Interviewer: The target is the arginine/ornithine antiporter ArcD from Vibrio.

Target sequence: MFLGLEATDYNKVIGSDNSYSKASVDYRYYYPISKGKVLALFNKLQWSQGDVPYYDLPTLGGQDSMRGIYQGRYRDNVTIENTVEYRWTLQDEQGYLTKHGLAFWAGLGSVEATINALYSNVLFSYGAGYRYEIQPRMNVRVDLGIGSNDDKGFYLTFTEAF

Starting minibinder sequence: SPPKIHITINLPGQRRVLREVIPYNEDDLEDDFRRVMRIIFDFLRDAYRDFLRRSPDKSILDFLRDLSIEVYVQ

Designer: All structures and outcomes here are computed predictions, not measurements, and real binding may differ.

Interviewer: The first candidate changes R to S at position 65 of the binder. What happens?

Designer: R65 sits in a loop and brushes the target's Q135, R137, M138 and F158. The substitution is predicted to be damaging. Serine grazes only M138 and F158, and hydrogen bonds disappear elsewhere, between the backbones of binder D66 and target F158 and between binder Y72 and target Y155. The larger side chain may help seat the neighbouring strand. The starting sequence remains the working design.

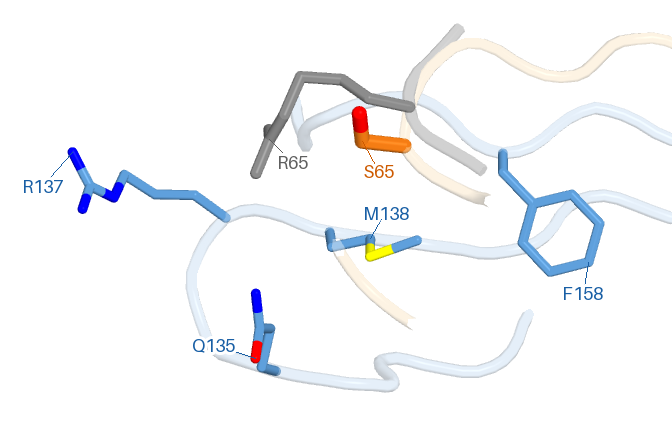
R to S at position 65, with the old side chain gray, the new one orange, and target Q135, R137, M138 and F158 blue. Each close-up shows one of several predicted models, with close polar atoms joined by dashes; only those that persist from model to model count as bonds in the text.

Interviewer: What about L to I at position 67?

Designer: L67, in the binder's third strand, packs against target F158 and shares a backbone hydrogen bond with it. The predicted effect is negative. Isoleucine keeps both interactions, so the contacts don't explain the result, though branching closer to the backbone may fit the ring less well.

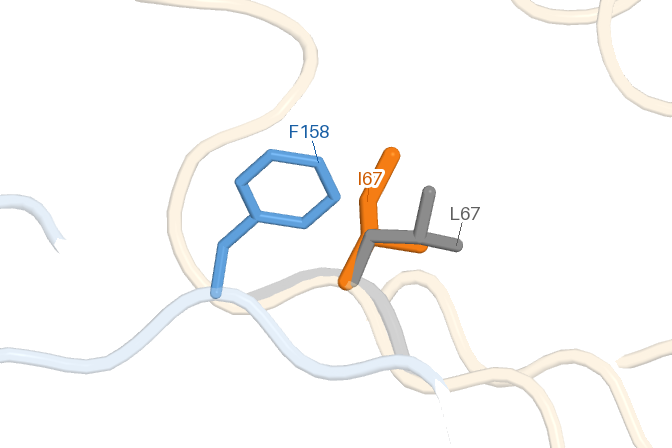
L to I at position 67, beside target F158.

Interviewer: And E to R at position 70?

Designer: The binder's E70 lies on the same strand, against target Y155. This substitution is predicted to be severely damaging. No reliable placement of the binder emerges, so there are no new contacts to read. Possibly the site cannot accommodate the reversed charge or the longer side chain.

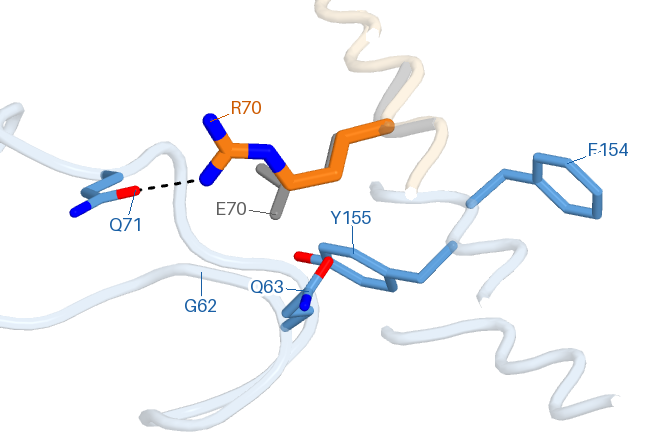
E to R at position 70, with target G62, Q63, Q71, F154 and Y155.

Interviewer: How does L to F at position 64 fare?

Designer: L64 reaches from the binder's second helix to target F158. The predicted effect is strongly negative. Phenylalanine still meets F158, so a lost contact isn't the explanation. Although aromatic rings often pack well together, this spot may need leucine's particular shape.

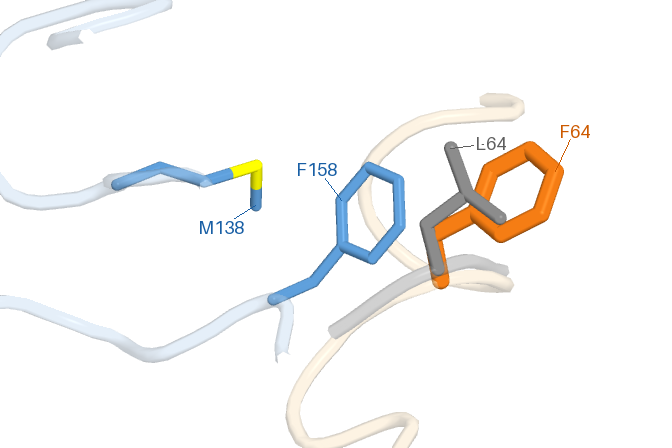
L to F at position 64, near target M138 and F158.

Interviewer: What comes of L to N at position 67?

Designer: This replaces the leucine that meets target F158 through both backbone and side chain. It is predicted to be highly damaging, and the binder's position on the target becomes uncertain. Asparagine is close to leucine in size but polar. Taken with isoleucine, it suggests that both a hydrophobic surface and its shape matter here.

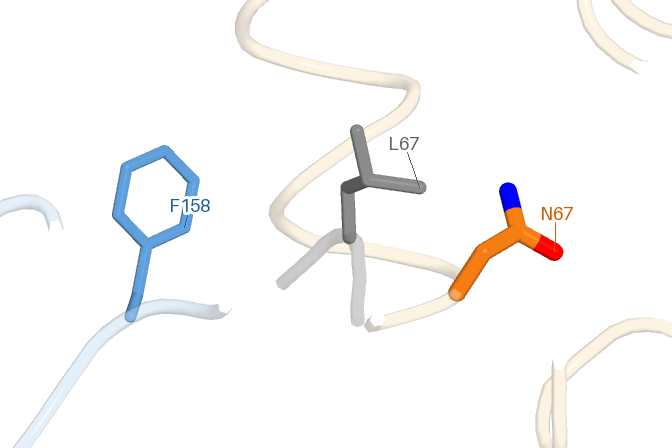
L to N at position 67, beside target F158.

Interviewer: Take I to V at position 69.

Designer: The binder's I69, in the third strand, has a backbone hydrogen bond to target L156 and also packs against it. Valine is predicted to be damaging. Both interactions persist, but with one carbon fewer, it probably fills the space beside L156 less completely.

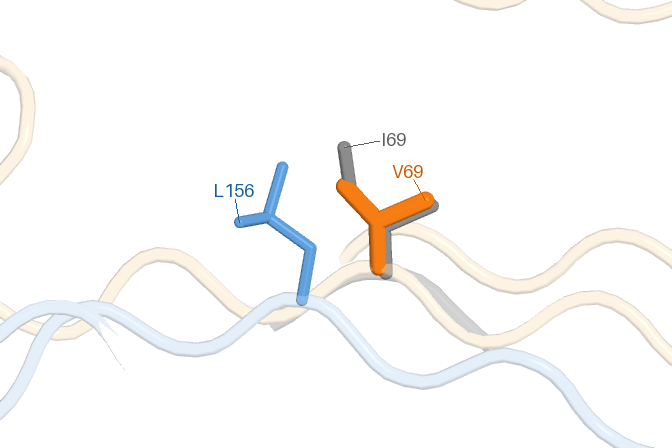
I to V at position 69, beside target L156.

Interviewer: What does L to H at position 61 do?

Designer: L61, in the binder's second helix, rests on a hydrophobic patch formed by target I134 and M138. The predicted effect is strongly negative. Histidine keeps those neighbours and adds packing and a hydrogen bond with target Q135. Its polar ring presumably suits the patch poorly, a reminder that extra contacts need not make a better design.

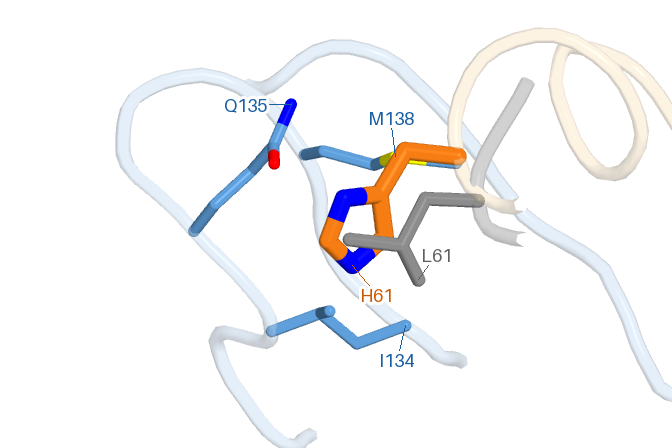
L to H at position 61, with target I134, Q135 and M138.

Interviewer: And L to R at position 61?

Designer: Again the starting point is leucine against target I134 and M138. Arginine is predicted to be very damaging, and no dependable arrangement of the complex results. A likely reason is the cost of taking a charged group out of water and setting it against nonpolar side chains.

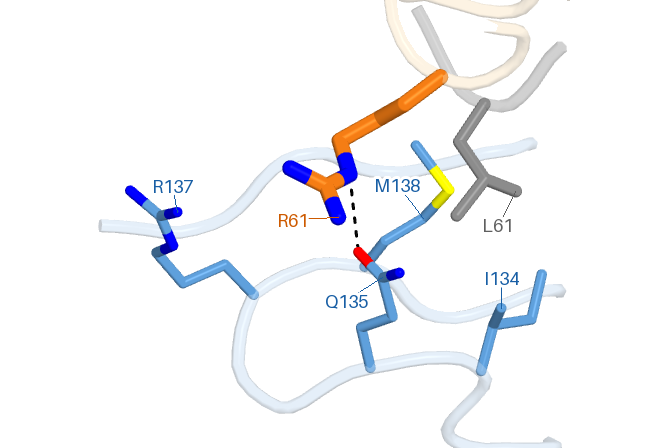
L to R at position 61, with target I134, Q135, R137 and M138.

Interviewer: How about L to V at position 61?

Designer: This shortens the side chain lying on target I134 and M138 while keeping it hydrophobic. The predicted effect is negative, though less so than for histidine or arginine. Valine lies against target Q135 and M138 and no longer against I134. It seems to offer suitable chemistry without enough reach, and the working design is still the starting sequence.

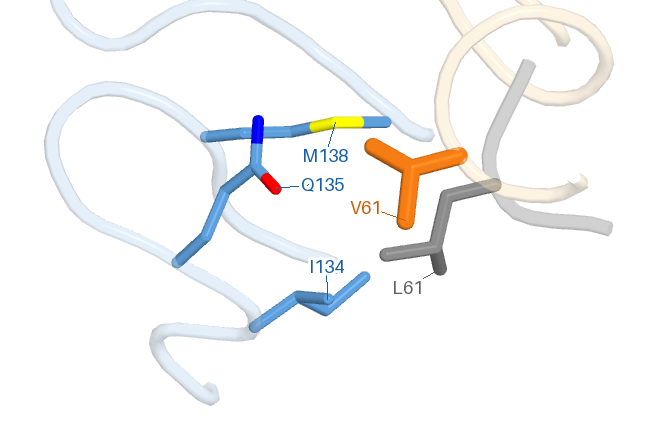
L to V at position 61, with target I134, Q135 and M138.

Interviewer: What happens with Q to N at position 74?

Designer: Q74 ends the binder's third strand, leaning on target Y70 and hydrogen bonding to target R73. The substitution is predicted to be advantageous, and this candidate becomes the working design. Asparagine carries the same amide on a shorter arm and only skims target Y70, R73 and D151. These lighter contacts don't account for the gain.

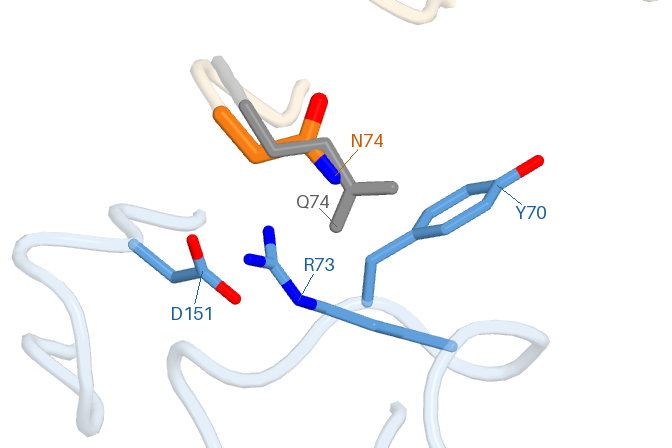
Q to N at position 74, with target Y70, R73 and D151.

Interviewer: On that background, what about D to G at position 66?

Designer: In the working design, D66 of the third strand makes only glancing contact with target F158. Glycine is predicted to be tolerated, with no clear change, so it isn't carried forward. It forms a backbone hydrogen bond with F158. Such a bond needs no side chain, which may be why the aspartate is dispensable.

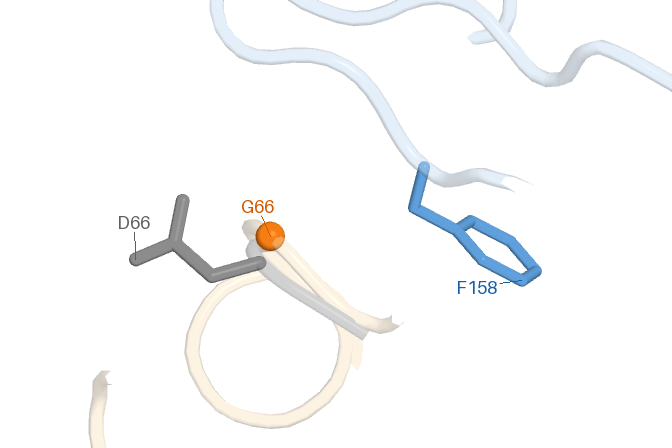
D to G at position 66, beside target F158.

Interviewer: And R to Y at position 65?

Designer: This is the binder's loop arginine, lightly touching target Q135, R137, M138 and F158. The predicted effect is neutral, and the working design keeps R65. Tyrosine makes a hydrogen bond to target E160. Set beside the serine result, this suggests that a positive charge is optional, while a side chain large enough to reach the target is useful.

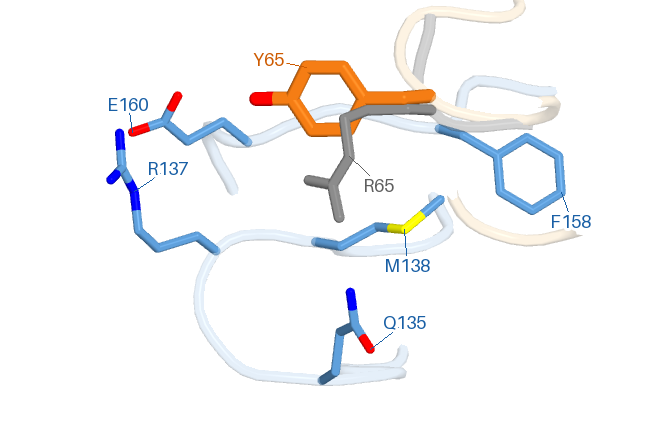
R to Y at position 65, with target Q135, R137, M138, F158 and E160.

Interviewer: How does I to M at position 69 turn out?

Designer: The binder's isoleucine meets target L156 through side-chain packing and a backbone hydrogen bond. Methionine is predicted to be damaging. Like valine, it preserves both, so the contacts alone give no reason. Perhaps its flexible, unbranched chain fits less snugly.

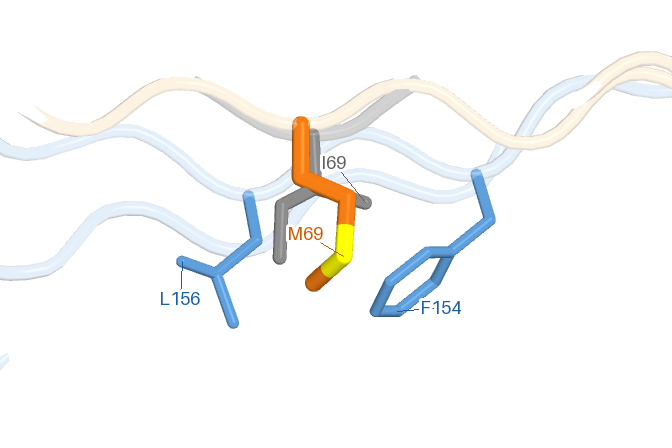
I to M at position 69, with target F154 and L156.

Interviewer: What about I to S at position 69?

Designer: Here a small polar residue replaces the same isoleucine next to target L156. The predicted effect is severely negative, and the binder can't be placed with any certainty. Serine probably gives up the hydrophobic packing that valine and methionine partly supply. The working design retains isoleucine.

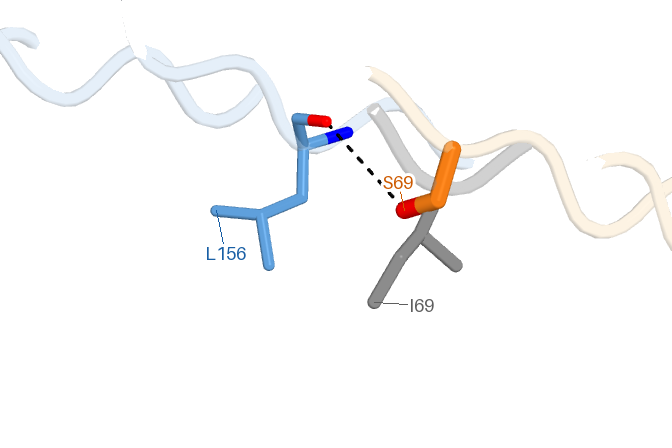
I to S at position 69, beside target L156.

Interviewer: What does G to R at position 13 do?

Designer: G13 lies in a binder loop with no consistent contact with the target. The predicted effect is positive, so R13 joins N74 in the working design. Arginine makes no lasting target contact either, leaving the gain unexplained by the interface. Replacing glycine might stiffen the loop, but that is conjecture.

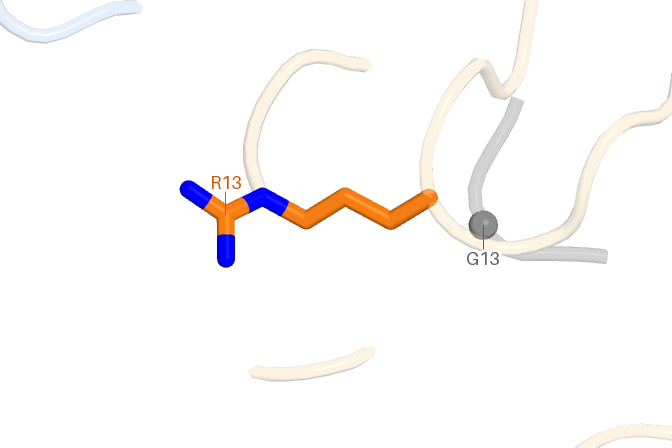
G to R at position 13, with no target residue near enough to be drawn.

Interviewer: And V to I at position 71?

Designer: The binder's V71, in the third strand, pairs with the backbone of target F154 and packs against that residue. Isoleucine is predicted to be tolerated, performing about the same, and valine stays in the working design. Both interactions are preserved. There appears to be room for an extra carbon, but little to gain from it.

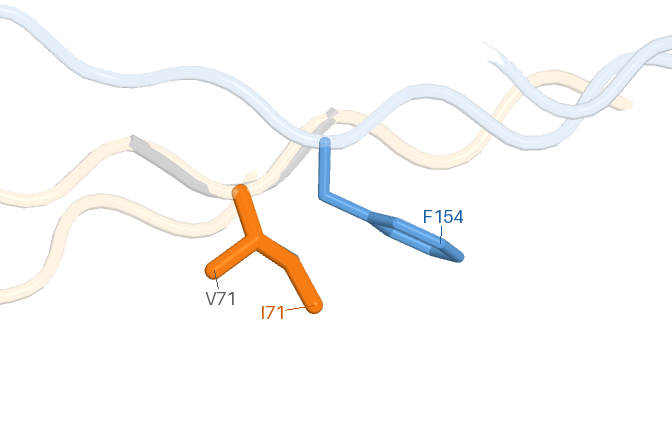
V to I at position 71, beside target F154.

Interviewer: What comes of L to P at position 64?

Designer: L64 is the binder's helical residue resting against target F158. Proline is predicted to be highly damaging and is not kept. It still touches F158, and binder R13 gains a salt bridge to target E160, but binder S68 loses its packing against target T157. Proline lacks the backbone NH that helices use for hydrogen bonding and may distort the approach to the strand. As with phenylalanine, simply reaching F158 seems insufficient.

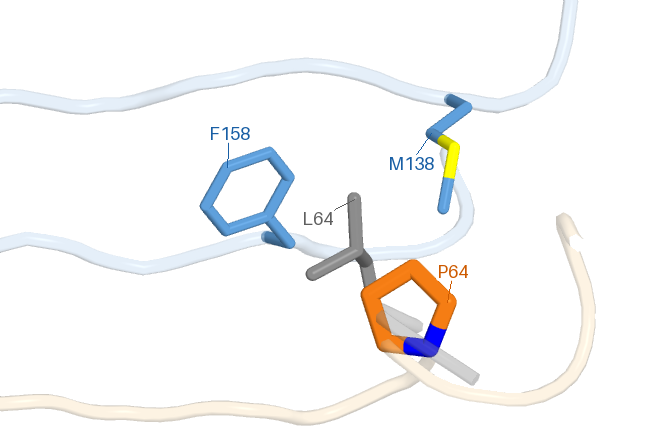
L to P at position 64, near target M138 and F158.

Interviewer: How does H to R at position 6 fare?

Designer: H6, in the working design's first strand, lies against target Y70 and hydrogen bonds to it. Arginine is predicted to be advantageous and is carried forward. It keeps both interactions, and binder N74 now packs against Y70 too. Arginine's long arm and flat charged tip may suit the tyrosine ring and help the binder's end settle beside it.

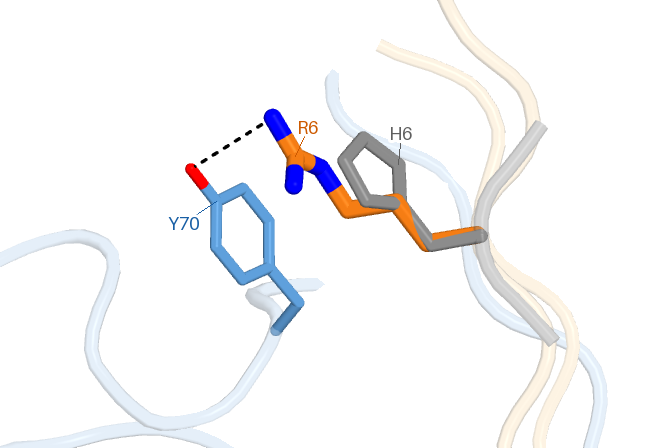
H to R at position 6, beside target Y70.

Interviewer: Which candidate is best overall?

Designer: The one combining Q to N at position 74, G to R at position 13 and H to R at position 6. Relative to the start, the predicted effect is strongly positive, and the interface is modelled with confidence.

Final sequence: SPPKIRITINLPRQRRVLREVIPYNEDDLEDDFRRVMRIIFDFLRDAYRDFLRRSPDKSILDFLRDLSIEVYVN

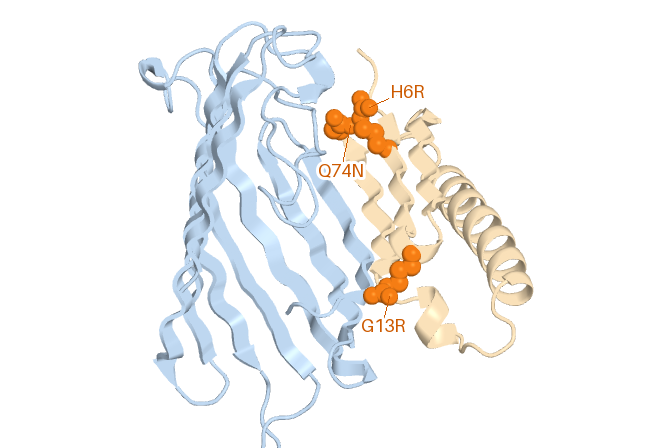
The whole final complex, with the target pale blue, the binder pale orange and the side chains that differ from the start as orange spheres.

Interviewer: What does this target want from a binder?

Designer: The predictions favor a strand that pairs with the target's own, with backbone hydrogen bonds from binder positions 66, 67, 69, 71 and 73 to the stretch from target F158 back to K152. That strand needs well-fitted hydrophobic side chains: leucine at 67 against target F158, isoleucine at 69 against target L156, and valine or isoleucine at 71 against target F154. The binder's second helix extends this surface, with leucine preferred at 61 against target I134 and M138, and at 64 against F158.

Around the target's tyrosines, the favored design is more polar. Binder E70 and Y72 meet target Y155, while binder R6, Y72 and N74 gather around target Y70, although no substitution tests Y72. Binder position 65 accepts a large residue, arginine or tyrosine, position 66 can do without a side chain, and arginine is favored over glycine at 13 for reasons the contacts don't reveal.

The predictions argue most strongly against polar or charged residues at binder positions 61, 67 and 69, phenylalanine or proline at 64, and arginine at 70. They also disfavor serine at 65 and even conservative hydrophobic substitutions at 61, 67 and 69, where the target appears to want a particular shape as well as a nonpolar surface.